Mutating a minibinder against a VapC ribonuclease

The target is the ribonuclease VapC from Tsukamurella.

Target sequence: MTFHALDSSVLLPMLMNWHPAHDELRGSVRLVESVLPSHVLLEAFSVLTRLPAPHRISPAEASETIEDFGLQVIGFPTADMRTFIARLGAKGVRGGAIYDAFVGATAAHADVPLLTRDRRAIPTYEAVGATYRTV

Starting binder: MEKLIEKFNSLSEEEQLEQLEKMEKAYDEASGGHGAFNVEMLLEFGFSLEQIFIMYVEILSEEYGSSEESLFEIFNQ

Structure prediction before any mutation:
């Protein structure tokens, strides 16, 4: 069985039935083989609670939406965090890009490819050694 | 808020995109780089330029305490 991780650029359209890519992604991404990096849950929650009207939902509804999707969550080990920070320094990853790096590093740690629609994040995923596929 | 929106709507599309980049930068600075969204993502979701502008005004004023005067100053950058 081959697992893959989803970043928020894949997860969010799959959660939102009004998104133009919703049906395509729900038809092509195999959820039984999908896992979520832990930080992606935080990103999805943040976006859902701050979307422009009329699509913004309450924190309680965002929590339920993410829980109802029900995918297994994968994490990055606490013991490896200092090594991860050192890698950010060595690769010159800075500012907000460190969160994309953390998502990528989480997928790399689990040895699964990361599905993404965010081409801006790809250099950061590469910097942390993540395997990725654009969808 | 209505005056800010009227000013934004008077801009050309190119000028609106430039203004949204300034708003995104202000959001990034206020959030300390923790922001989970950006203009490109919201456009992909199908939001209009005006909807995205209103969202940034609401966030900066309601969550980060920016005054209306400070928001107008972003136009002058």
């Amino acid at each position: 069985m081959t697992f893959h991780a989803l970043d928020s650029s894949v997860l969010l359209p799959m959660l939102m039935n009004w998104h133009p890519a919703h049906d395509e992604l729900r038809g092509s991404v195999r959820l039984v083989e999908s896992v979520l990096p832990s930080h992606v849950l935080l990103e999805a929650f943040s976006v859902l609670t701050r979307l422009p009207a009329p699509h913004r939902i309450s924190p309680a509804e965002a929590s339920e939406t993410i829980e109802d999707f029900g995918l297994q969550v994968i994490g990055f080990p606490t013991a490896d965090m200092r090594t991860f920070i050192a890698r950010l320094g060595a690769k010159g990853v800075r500012g907000g890009a460190i969160y994309d790096a953390f998502v990528g590093a989480t997928a790399a740690h689990a040895d699964v490819p990361l599905l993404t629609r965010d081409r801006r994040a790809i250099p950061t995923y590469e910097a942390v050694g993540a395997t990725y596929r654009t969808v | 808020m209505e005056k800010l929106i009227e000013k934004f709507n008077s801009l050309s599309e190119e000028e609106q995109l430039e203004q949204l980049e300034k708003m995104e930068k202000a959001y990034d600075e206020a959030s300390g780089g923790h922001g989970a969204f950006n203009v490109e993502m919201l456009l992909e979701f199908g939001f209009s330029l005006e909807q995205i502008f209103i969202m940034y005004v609401e966030i900066l004023s309601e969550e980060y305490g920016s005054s209306e005067e400070s928001l107008f100053e972003i136009f002058n950058q």

All structures and binding effects here are computed estimates that only experiments could confirm.

The first step, M55→Y, gives a binder predicted to be looser than the starting design, our initial template. M55, in the binder's fourth helix, packs against P52 in a target loop. The variant has no reliable pose, but a rigid ring may fit there less well than flexible methionine. The template stays.

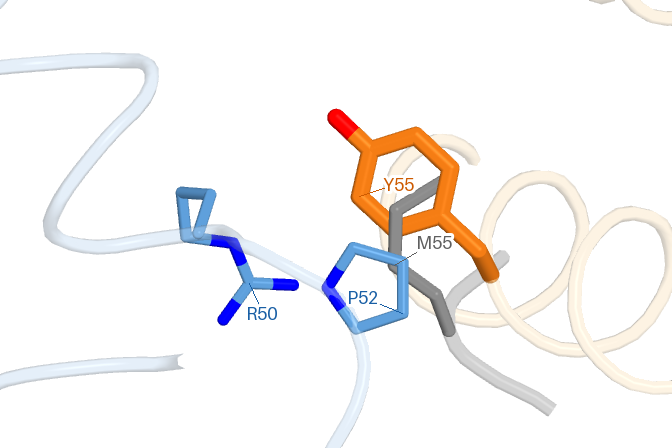
M55→Y near target R50 and P52, with the old side chain gray, the new one orange and target residues blue. Each close-up shows one of several predicted models, with close polar atoms joined by dashes; the description keeps to bonds found in a majority of the models.

With E44→Y + E63→N, the modelled complex seems far more loosely bound. E44, in the binder's third helix, lies against target H19 and forms a salt bridge with R117, while binder E63 pairs with target R50. Both negative charges disappear and no convincing pose remains. Either loss could be responsible, and neither mutation is kept.

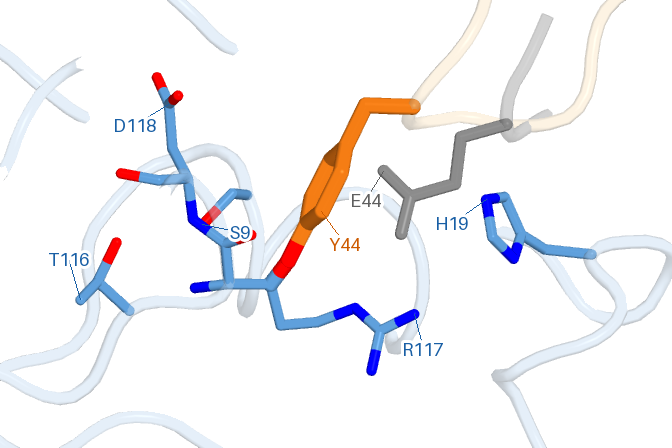
E44→Y near target H19, R117 and D118.

Calculations indicate that A36→T + I59→L is roughly neutral toward complex formation. In a binder loop, threonine rests on target E43 as alanine did, and in the fourth helix leucine takes over isoleucine's packing on target R50. Binder Y27 gains a hydrogen bond to R50 while E63 stops packing against it. The template is unchanged.

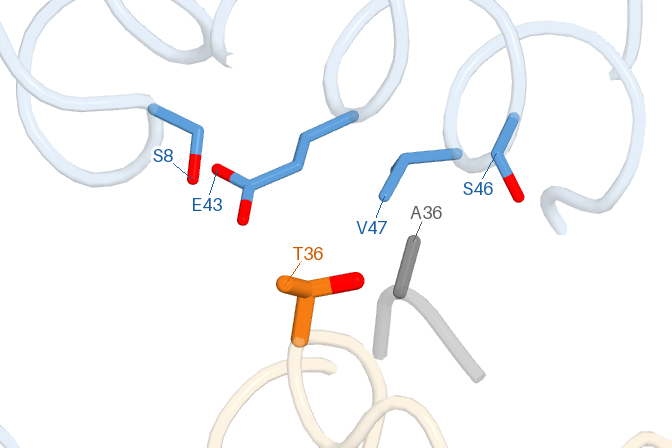
A36→T near target E43 and V47.

For M55→L, the prediction is that binding deteriorates, so methionine stays. Leucine is similarly hydrophobic, yet the variant cannot be placed with confidence. The contact with target P52 may depend on methionine's slender, unbranched shape.

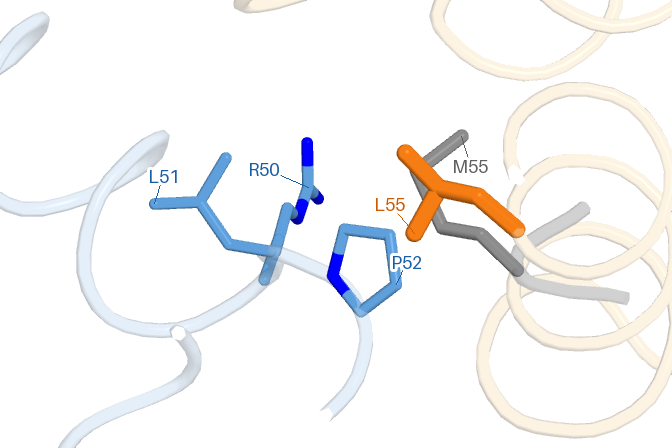
M55→L near target R50, L51 and P52.

F37→L yields a binder predicted to be tighter than the template. This loop position packs on target V47 and R50 before and after. Binder Y27 and Y64 gain hydrogen bonds to R50, although H34 loses its bond to target Y99 and E63 its packing on R50. The smaller side chain may let the tyrosines close in on the arginine. L37 enters the template.

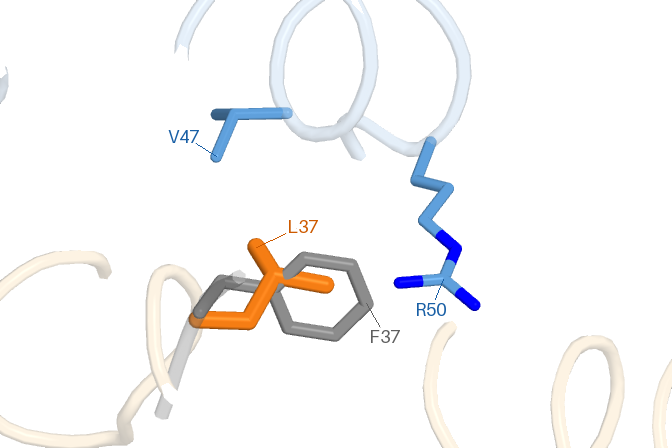
F37→L near target V47 and R50.

With F47→M + I59→Y, the complex is predicted to be much more loosely bound. Binder F47, in the loop between the third and fourth helices, sits against target W18, L51, P52 and H55, and I59 packs on target R50. Losing one ring or adding the other could spoil the fit, but no trustworthy pose emerges to show which. Both are dropped.

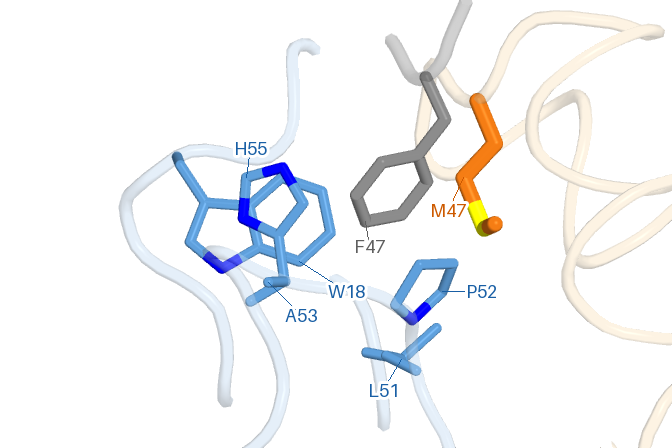
F47→M near target W18, L51, P52 and H55.

F47→Y + E58→K comes out neutral in the calculations. Tyrosine keeps the ring's contacts and adds a hydrogen bond to target H55. In the fourth helix, lysine replaces a salt bridge to target R56 with a nearby like charge. A gain and a penalty may cancel, or both may be small. The template stands.

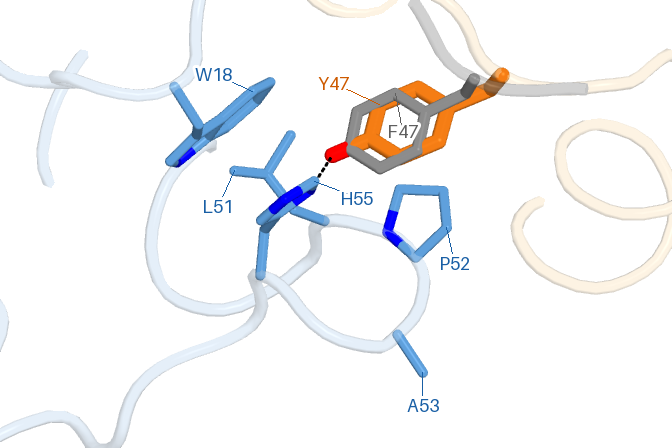
F47→Y near target W18, P52 and H55.

The takeaway for E63→L is that predicted binding deteriorates sharply. Leucine cannot make the glutamate's salt bridge to target R50, and the variant finds no dependable pose. Together with the earlier pair containing E63→N, this suggests that the charge matters. E63 is retained.

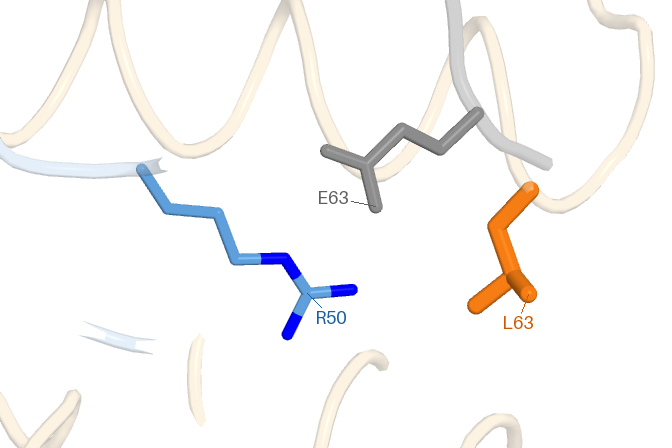
E63→L near target R50, with the variant laid onto the earlier design's pose.

A36→K is predicted to make the binder tighter. Alanine only packed on target E43, whereas lysine keeps that contact and forms salt bridges with both E43 and D100. A positive charge plausibly suits this acidic patch in a way that neutral alanine or threonine cannot. Binder H34 also regains its hydrogen bond to target Y99, while Q51 stops packing on target P52. K36 is carried forward.

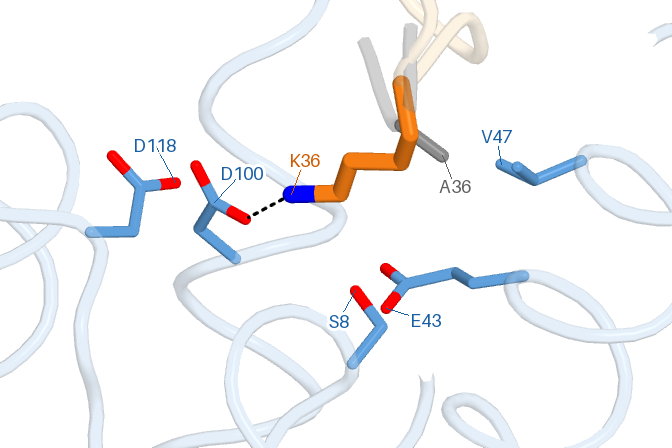
A36→K near target E43, D100 and D118.

With H34→Q, the modelled complex seems just as tightly bound. Glutamine in this binder loop still packs on target Y99 but lacks histidine's hydrogen bond, which suggests that the bond contributes little. The template keeps H34.

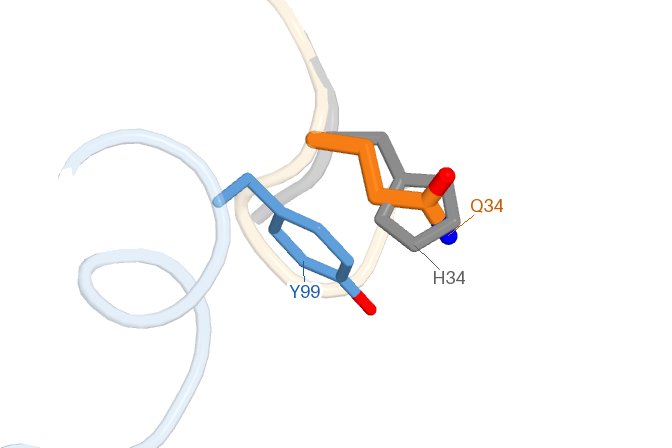
H34→Q near target Y99.

Calculations indicate that F45→W + F47→Y favors complex formation. In the binder's third helix, F45 packed on target M16, W18, H19 and L51. Tryptophan gives up W18 in this model, but reaches L12 and V47 and hydrogen-bonds to H19. Binder Y47 trades contact with target L51 for a hydrogen bond to H55. Elsewhere, binder E63 packs on R50 again, while the H34 bond to target Y99 and the E44 bridge to target R117 are lost. Broader rings with polar groups may suit this partly hydrophobic, histidine-bearing surface, though the credit cannot be divided. Both join the template.

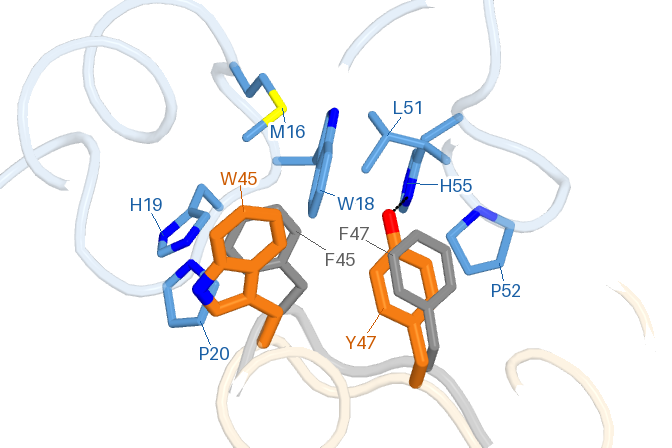
F45→W + F47→Y near target M16, W18, H19, L51 and H55.

For G33→R + Y47→F, binding is expected to deteriorate. Arginine in the binder loop only grazes target G96, as glycine did. Phenylalanine recovers target L51 but loses the hydrogen bond to H55, and binder E63 no longer packs on R50. The missing hydroxyl could explain the decline, but so could the loss of a flexible glycine. Neither is adopted.

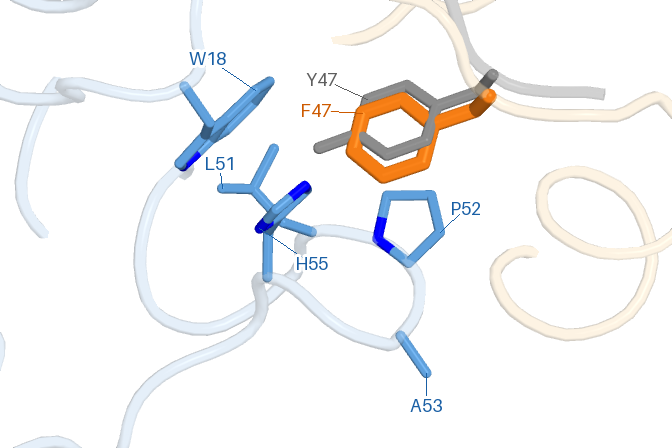
Y47→F near target W18, L51, P52 and H55.

H34→Q + S66→Y gives a binder predicted to be tighter than the template. Glutamine keeps the packing on target Y99 and drops a contact with H39. Binder position 66, in a loop, has no steady target contact as either residue, and K36 loses a salt bridge it had been making with target D118. These contacts do not explain the gain, and H34→Q alone was neutral on an earlier template. The pair is carried forward together.

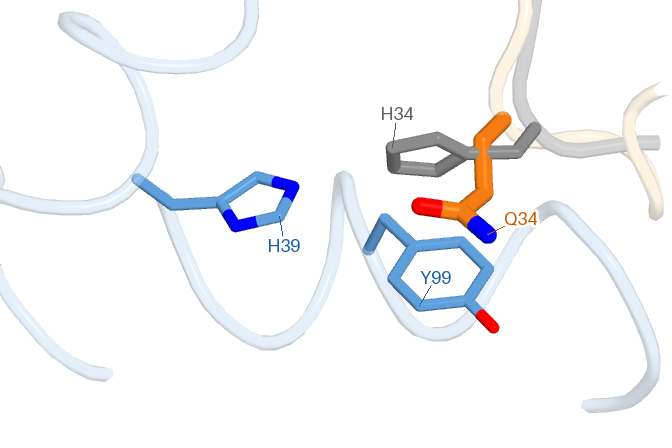
H34→Q near target H39 and Y99.

With M55→D, the modelled complex seems far more loosely bound. Aspartate still touches target P52 and even forms a salt bridge with R56, and binder K36 gains contact with target V47. However, binder Y27 and Y64 both lose their hydrogen bonds to R50. A short, charged side chain is probably a poor substitute at a hydrophobic contact, even with a partner nearby. M55 stays.

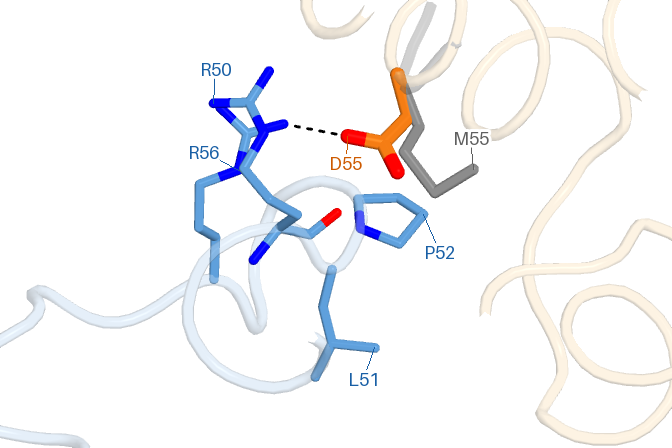
M55→D near target R50, P52 and R56.

Calculations show E58→S to be about neutral. Serine hardly reaches target R56, so the salt bridge is lost at little apparent cost. This agrees with the tolerated pair containing E58→K and suggests that the bridge is dispensable. The template is unchanged.

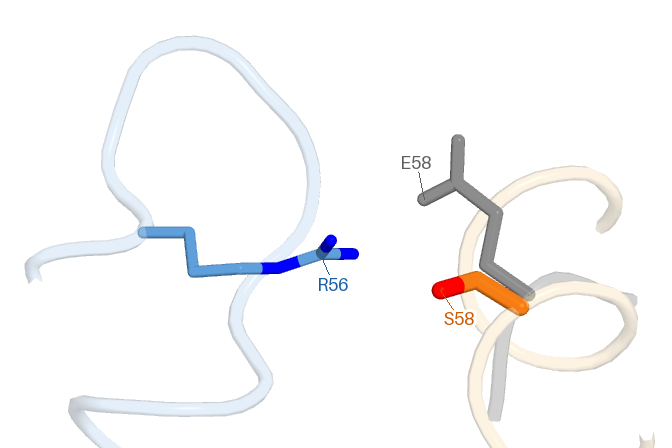
E58→S near target R56.

For I59→Y, the prediction is a steep decline in binding. Tyrosine still packs on target R50 and adds a hydrogen bond to its backbone, and binder K36 picks up target V47. Yet binder L37 loses its packing on R50, and Y64 its hydrogen bond. The ring probably crowds a site that accommodates isoleucine or leucine, which would also fit the earlier result with F47→M + I59→Y. I59 is retained.

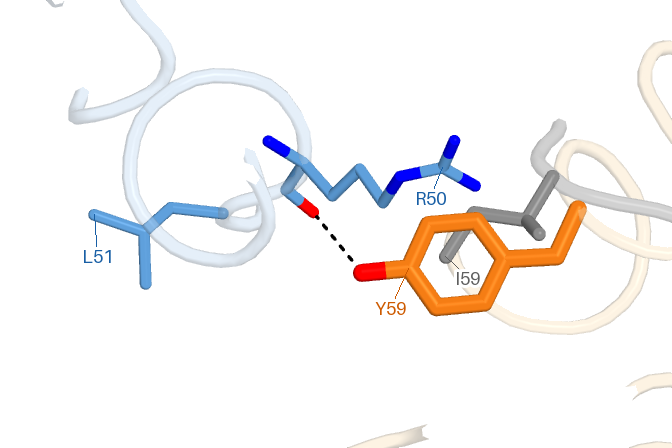
I59→Y near target R50 and L51.

N38→S leaves predicted binding on par with the template. Asparagine in this binder loop packs on target R120, while the shorter serine makes no lasting contact. That packing seems to matter little, and the mutation is not kept.

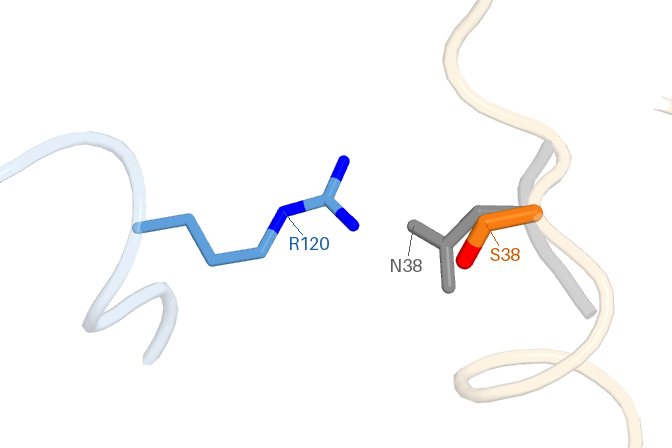
N38→S near target R120.

With N38→D, the modelled complex seems just as tightly bound. A negative charge might be expected to attract target R120, but aspartate only brushes it and forms no salt bridge. N38 remains.

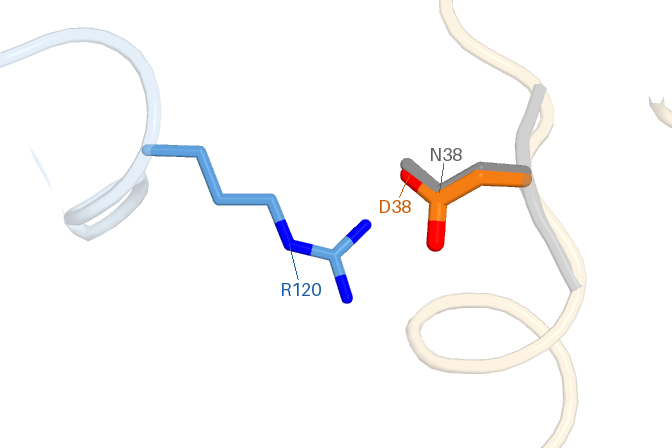
N38→D near target R120.

The best design overall carries H34→Q + A36→K + F37→L + F45→W + F47→Y + S66→Y. It is predicted to bind far better than the starting design, with a confidently modelled interface.

Final binder: MEKLIEKFNSLSEEEQLEQLEKMEKAYDEASGGQGKLNVEMLLEWGYSLEQIFIMYVEILSEEYGYSEESLFEIFNQ

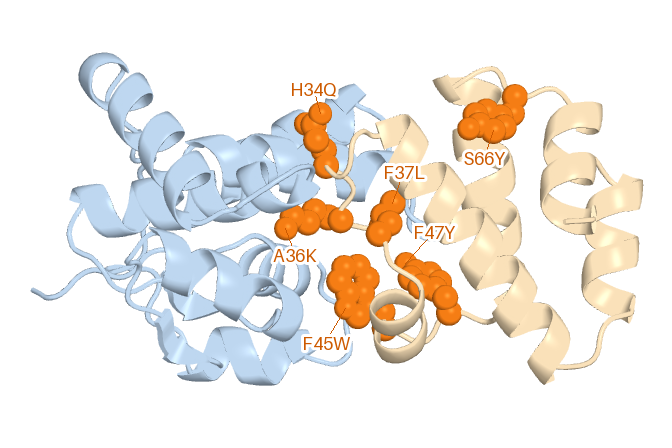
The final complex, with the target pale blue, the binder pale orange and the side chains that differ from the start as orange spheres.

Against this target, the predictions favor a binder that surrounds target R50, with a negative charge at binder position 63, compact aliphatic side chains at 37 and 59, and hydrogen-bonding tyrosines at 27 and 64. They favor lysine at 36, facing target E43 and D100, and methionine at 55, against target P52. They also favor the pairing of tryptophan at 45 with tyrosine at 47, covering target L12, W18, H19, V47, L51, P52 and H55 and hydrogen-bonding to both histidines.

Binder positions 34, 38 and 58 appear more forgiving, and the role of Y66 remains unexplained. The predictions argue against removing the charge at 63, placing tyrosine at 59, or replacing M55 with tyrosine, leucine or aspartate. A new hydrogen bond or salt bridge appears to be a poor bargain when it disturbs the contacts around target R50.